Mutating a minibinder against an isochorismatase-like domain

The target was an isochorismatase-like domain-containing protein, with this sequence: MNEAGLCDALLIIDLQNGVCYGETQLHHLDELIIRVNQKIECYHKAKRTIIFVQHNDADLVKNTQSWSLIPKLQTEKGTHFVQKQHANSFYQTDLDLILKKHQVQTIEICGAQTEYCIDATIKMAHGLGYRLFLEKSLTSTYDNDFMSARQTIGFYEGIWAQRFLTLV

The starting design was a 66-residue minibinder: NSMTEEEYQALRAKQQELGARARAAGPKEADEIRQEAVDYILELYKKFPDSDVERMLEYLREAFDQ

Modelled complex:
């Protein structure tokens, strides 16, 4: 994070209709949307790189409503849109090439789901040498058989902080 | 451009009004009213981008999450 409190790039993972509006709604989705739009506005005004990542699978088919980014997101301010078929946003995608083309060294990450695509992407980006930042509670997920969404978010933030990223 | 204290109190009052309407409504209408409350905050942030987003979110939570 630089003197303006912004990274070189904002990376927004999987905020798609089919991810965020499943059988229930993603934990604290409305607050997440508001905070992510705040980030988008800040990065856009600073003319920084804004990358949306979209997952594709049998339930998230390209050009369908489920695959589409949430309508309330300011996606028109996005610099790049990356399609992936695996949890790791770098695996078999152009993400690393895009980041290098823009000379990105610092990345702020947000999105869904905490324990899946966010975790996989954080660990890969760290291994590739990027310096990562995450605002507390800027990822989210659902309750699962072991933990509530809130517990999962806190558990993963505890793993990531000072080992993989700077938690802010 | 930040919101003034008066503008924060107006936001709080608006969120409380919307929360009361949602509690009196059926489930589908309550969801629509909550989305109206979210949109209201998003529009305010566009006008006052230096405002305290955490404070705005606190008012949303007060109004809708008990």
């Amino acid at each position: 994070m630089n003197e303006a409190g912004l990274c070189d790039a904002l990376l927004i993972i999987d905020l798609q209709n089919g991810v965020c509006y499943g059988e229930t709604q993603l934990h604290h989705l409305d607050e997440l949307i508001i905070r992510v739009n705040q980030k988008i506005e800040c990065y856009h005004k600073a003319k920084r790189t804004i990358i949306f990542v979209q997952h594709n699978d049998a339930d998230l088919v390209k050009n369908t409503q489920s695959w589409s980014l949430i309508p309330k997101l300011q996606t028109e301010k996005g610099t790049h849109f990356v399609q992936k078929q695996h949890a790791n946003s770098f695996y078999q995608t152009d993400l690393d090439l895009i980041l290098k083309k823009h000379q990105v060294q610092t990345i702020e990450i947000c999105g869904a789901q905490t324990e899946y695509c966010i975790d996989a992407t954080i660990k890969m980006a760290h291994g590739l040498g990027y310096r990562l930042f995450l605002e507390k509670s800027l990822t989210s997920t659902y309750d699962n058989d072991f933990m509530s969404a809130r517990q999962t978010i806190g558990f993963y933030e505890g793993i990531w902080a000072q080992r993989f990223l700077t938690l802010v | 451009n930040s919101m003034t204290e008066e503008e924060y109190q107006a936001l709080r009052a608006k969120q409380q009004e919307l929360g009361a309407r949602a509690r009196a409504a059926g489930p589908k209408e309550a969801d629509e009213i909550r989305q109206e409350a979210v949109d209201y905050i998003l529009e305010l942030y566009k006008k006052f981008p230096d405002s305290d987003v955490e404070r705005m979110l606190e008012y949303l939570r007060e109004a809708f999450d008990q």

The site lay mainly along a target helix running from Asp30 to Lys45, with Lys72 and Gln74 on a nearby loop. Binder helices 2 and 3 met it, with Val38, Ile41, Leu42 and Leu57 gathered around target Ile34. Salt bridges surrounded this greasy center, joining binder Arg34, Asp39, Glu54 and Arg61 to target Asp30, Lys72, Arg35 and Glu31, respectively.

All structures and effects on binding described here were computed, not measured. Each trial mutated the best design so far, called the template, and was compared with it.

1. The Leu42Ser variant was predicted to bind much more weakly than the template. On binder helix 2, Leu42 had rested against target Ile34, Asn37 and Lys72, whereas the variant could not be placed reliably on the target. A small, polar serine probably left that space unfilled.

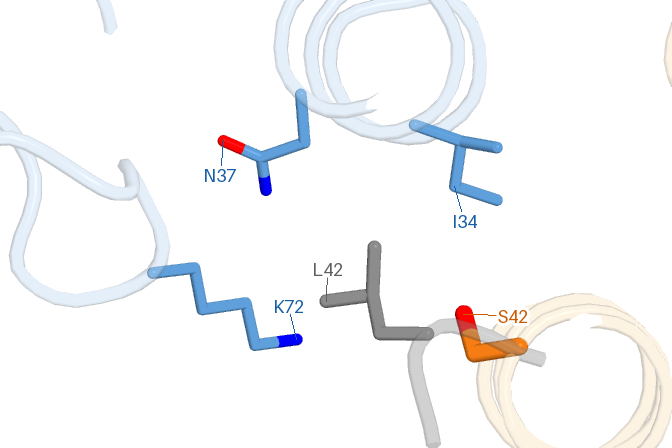
Leu42Ser beside target Ile34, Asn37 and Lys72, with the old side chain gray, the new one orange and target residues blue. In every panel, a dashed line is a polar contact in that particular model; the discussion ignores those that don't recur across predictions.

2. With Glu54Arg, the modelled binder appeared to hold the target far less tightly. Glu54, on helix 3, had formed a salt bridge with target Arg35. No dependable pose emerged, but reversing the charge would plausibly have turned attraction into repulsion.

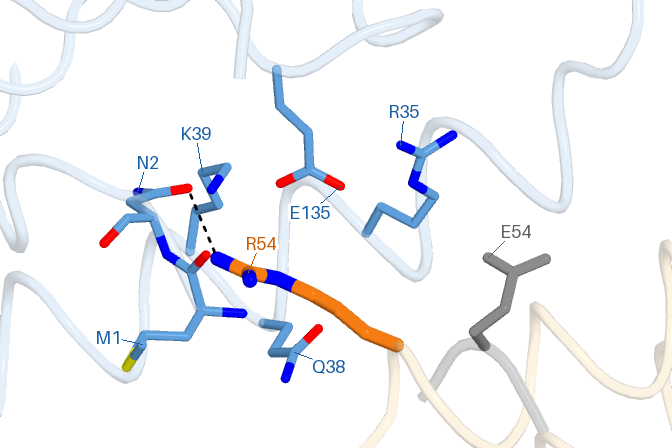
Glu54Arg with target residues including Arg35, Gln38, Lys39 and Glu135.

3. Once Lys46Tyr was introduced, the binder was expected to bind much more loosely. Lys46, on helix 2, had only grazed target Gln74, and the variant's placement was uncertain. So slight a contact did not explain so large a loss.

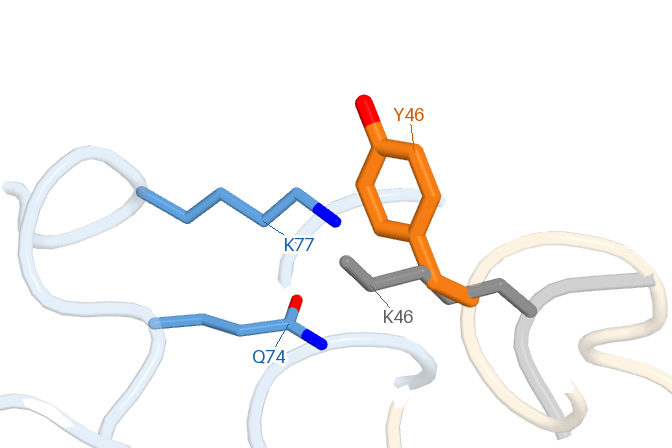
Lys46Tyr near target Gln74 and Lys77.

4. Against the template, Glu54Leu gave far weaker predicted binding. Leucine could not keep the salt bridge to target Arg35, and the model settled on no trustworthy pose. Since a neutral side chain fared as poorly as a positive one, losing the carboxylate seemed enough to account for both results.

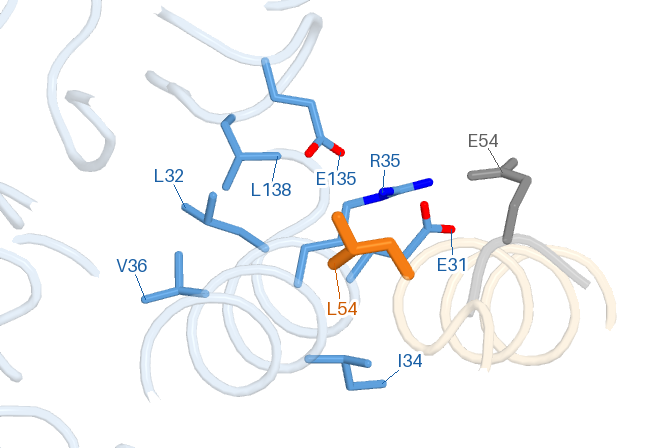
Glu54Leu laid onto the template's pose, with target residues including Glu31, Ile34, Arg35 and Glu135.

5. With Leu42Met, computed binding fell sharply. Leucine's packing against target Ile34, Asn37 and Lys72 gave way to an unresolved arrangement. Methionine is also hydrophobic, but unbranched and more flexible, which suggested that shape mattered here as well as greasiness.

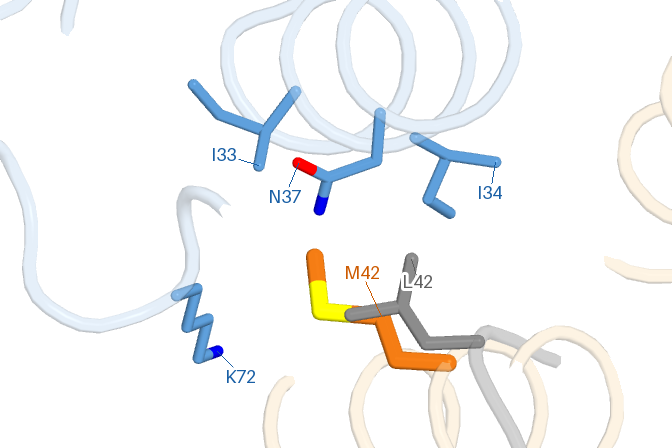
Leu42Met beside target Ile33, Ile34, Asn37 and Lys72.

6. After Ile41Tyr, the binder was predicted to bind much more loosely. Ile41, on helix 2, had leaned on target Ile34. The variant had no convincing pose, perhaps because a large ring was too much for the close-packed center.

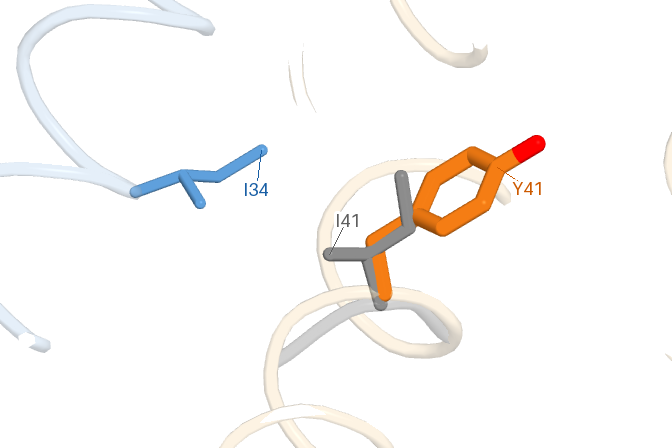
Ile41Tyr laid onto the template's pose, next to target Ile34.

7. The Leu60Tyr variant and the template were predicted to bind about equally well. Leu60, on helix 3, had just brushed target Ile34, while tyrosine packed against target Asp30 and hydrogen-bonded to it. The position evidently had room for a ring, but the new contacts brought no clear benefit, and leucine stayed.

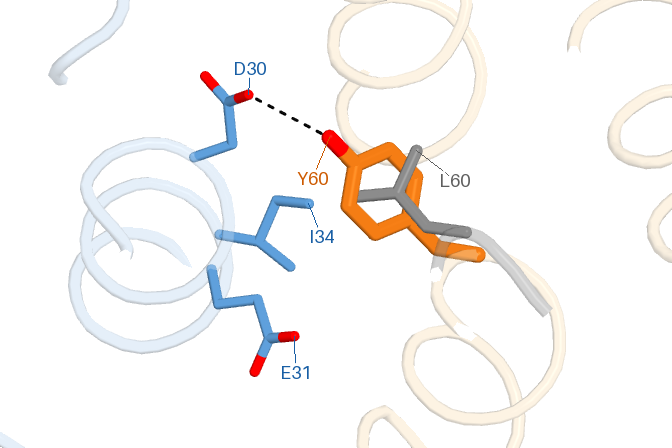
Leu60Tyr with target Asp30, Glu31 and Ile34.

8. With Gln35Arg, the binder appeared in the model to bind less tightly. Gln35, on helix 2, had hydrogen-bonded to target Asp30, and the variant's position was left in doubt. Arginine might seem a natural partner for aspartate, but binder Arg34 already filled that role, and added positive charge near target Lys72 may have been unwelcome.

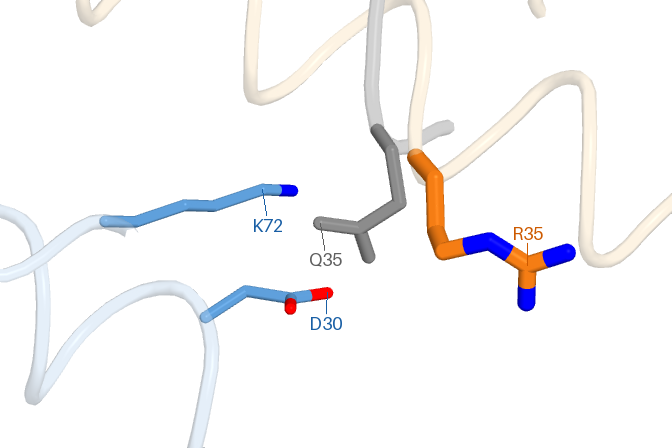
Gln35Arg with target Asp30 and Lys72.

9. Once Lys46Asn was in place, predicted binding loosened, though less than with tyrosine. No reliable pose replaced lysine's glancing contact with target Gln74. Both replacements removed a positive charge and favor helices less than lysine does, so the cause may have lain within the binder.

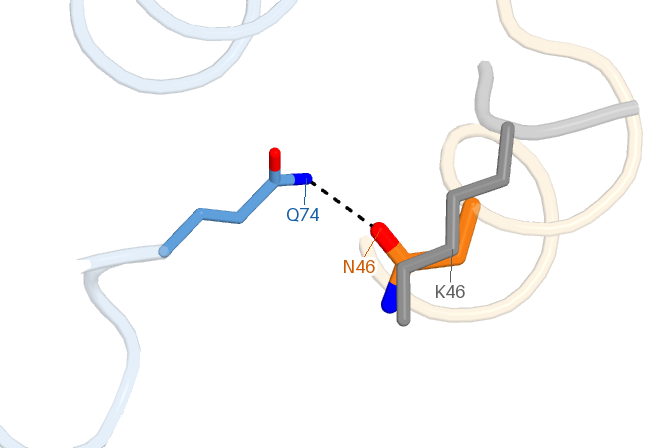
Lys46Asn near target Gln74.

10. Compared with the template, Pro49Gln was expected to bind far more weakly. Pro49, in the loop between helices 2 and 3, had made only a faint contact with target Lys45, and the variant could not be positioned with confidence. The contacts offered no explanation.

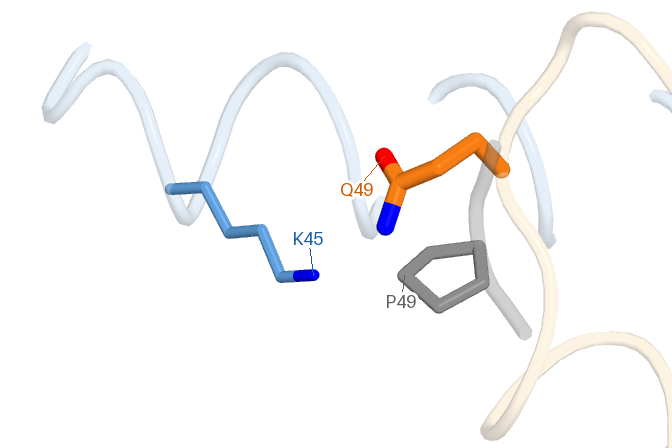
Pro49Gln laid onto the template's pose, near target Lys45.

11. With Leu42His, the computed grip on the target weakened, less severely than with serine or methionine. Again no credible pose took the place of the packing on target Ile34, Asn37 and Lys72. A flat, polar ring presumably could not reproduce leucine's branched aliphatic surface either.

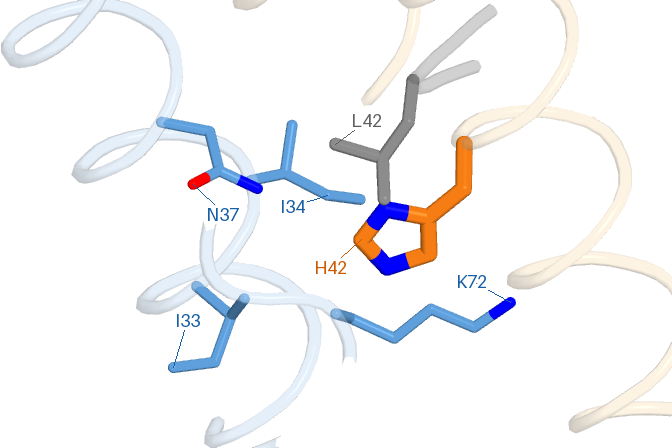
Leu42His beside target Ile33, Ile34, Asn37 and Lys72.

12. After Val53Pro, the binder was predicted to bind more loosely. Val53, early in helix 3, had packed against target Gln38, while the variant's docking remained ambiguous. Proline may have spoiled that packing or altered the backbone beside binder Glu54.

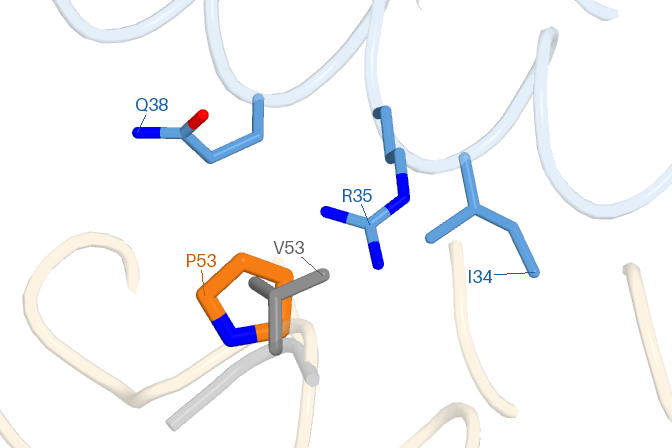
Val53Pro with target Ile34, Arg35 and Gln38.

13. The Tyr45Gln variant was predicted to bind much more tightly than the template. Tyr45, on helix 2, had lain against target Gln38 and Glu41; glutamine instead packed on target Ile34 and hydrogen-bonded to its backbone. Elsewhere, binder Leu42 reached target Ile33, binder Gln35 gained a hydrogen bond to target Lys72, and the backbone of binder Pro49 gained one to target Gln38. Trading the bulky ring for a slim amide probably let the binder seat more closely. This variant became the template.

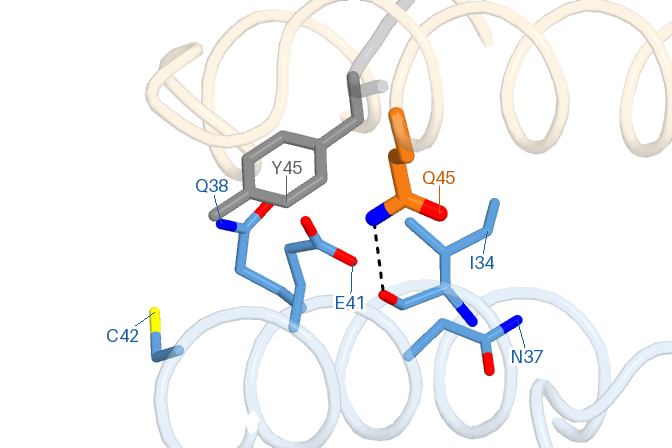
Tyr45Gln with target residues including Ile34, Asn37, Gln38 and Glu41.

14. With Pro49Glu, the modelled binder appeared to bind about as tightly as the new template. Glutamate kept the backbone hydrogen bond to target Gln38 and exchanged packing on target Glu41 for packing and a salt bridge with target Lys45. Binder Ser51 also hydrogen-bonded to target Gln38, and binder Val53 met target Arg35. Exposed polar contacts often gain little in competition with water, which may explain the tie. Proline was thus replaceable here, although the glutamine trial had used a different template, and the mutation was not kept.

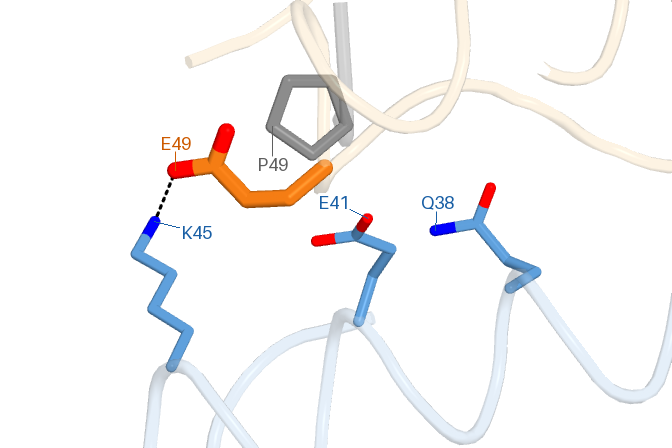
Pro49Glu with target Gln38, Glu41 and Lys45.

15. Once Leu57Ile was introduced, the binder was expected to bind more tightly. On helix 3, isoleucine packed against target Glu31, Ile34 and Arg35 just as leucine had, while binder Gln35 lost its hydrogen bond to target Lys72. The contacts alone did not explain the gain; branching nearer the backbone may have given a snugger fit. This variant, still carrying Tyr45Gln, became the template.

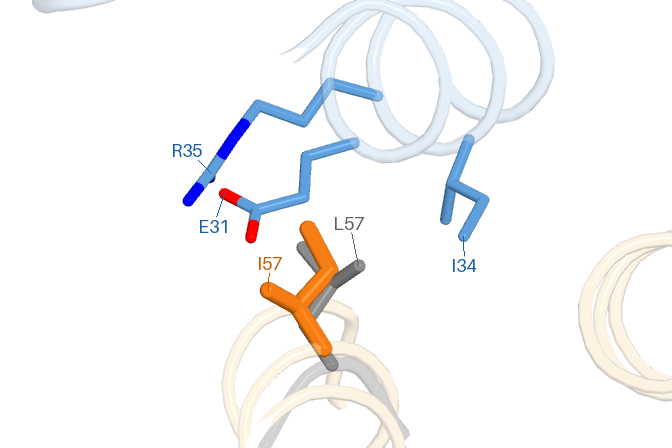
Leu57Ile against target Glu31, Ile34 and Arg35.

16. Relative to that template, Leu60Asp bound far more weakly in the prediction. Leucine had scarcely reached target Ile34, yet the variant had no well-defined pose. Since tyrosine had been tolerated, albeit on the starting design, the likely trouble was a negative charge close to target Asp30 and Glu31.

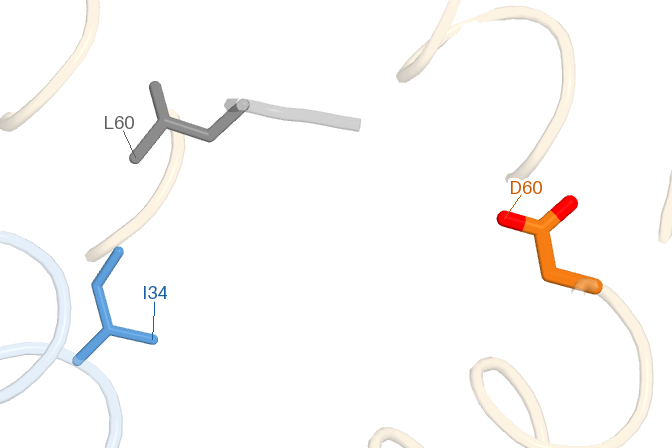
Leu60Asp laid onto the template's pose, near target Ile34.

The best design overall carried Tyr45Gln and Leu57Ile and was predicted to bind far more tightly than the start, with a confidently modelled interface. Its sequence was: NSMTEEEYQALRAKQQELGARARAAGPKEADEIRQEAVDYILELQKKFPDSDVERMIEYLREAFDQ

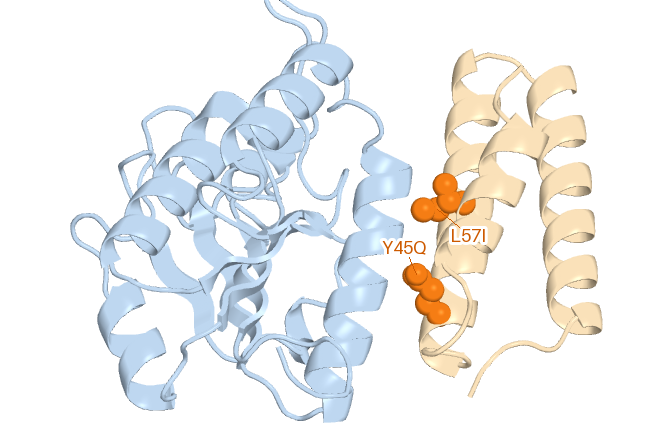
The whole final complex, with the target pale blue, the binder pale orange and the side chains of Tyr45Gln and Leu57Ile as orange spheres.

For this target, the predictions favored branched aliphatic side chains around target Ile34: leucine at binder position 42 and isoleucine at 41 and 57, alongside Val53 and the untested Val38. The largest predicted gain came from glutamine at binder position 45, where a slender amide could reach the target's backbone.

Around that center, they favored glutamate at binder position 54 facing target Arg35, glutamine at 35 facing target Asp30, and, for less obvious reasons, lysine at 46. Binder Arg34, Asp39, Asp50 and Arg61 formed salt bridges in the final model but were never varied. The predictions argued against rings at binder positions 41 and 45, any tested substitute for Leu42, glutamine at 49 on the starting design, proline at 53 and aspartate at 60. Extra polar contacts at the rim, from Tyr60 or Glu49, did not by themselves improve predicted binding.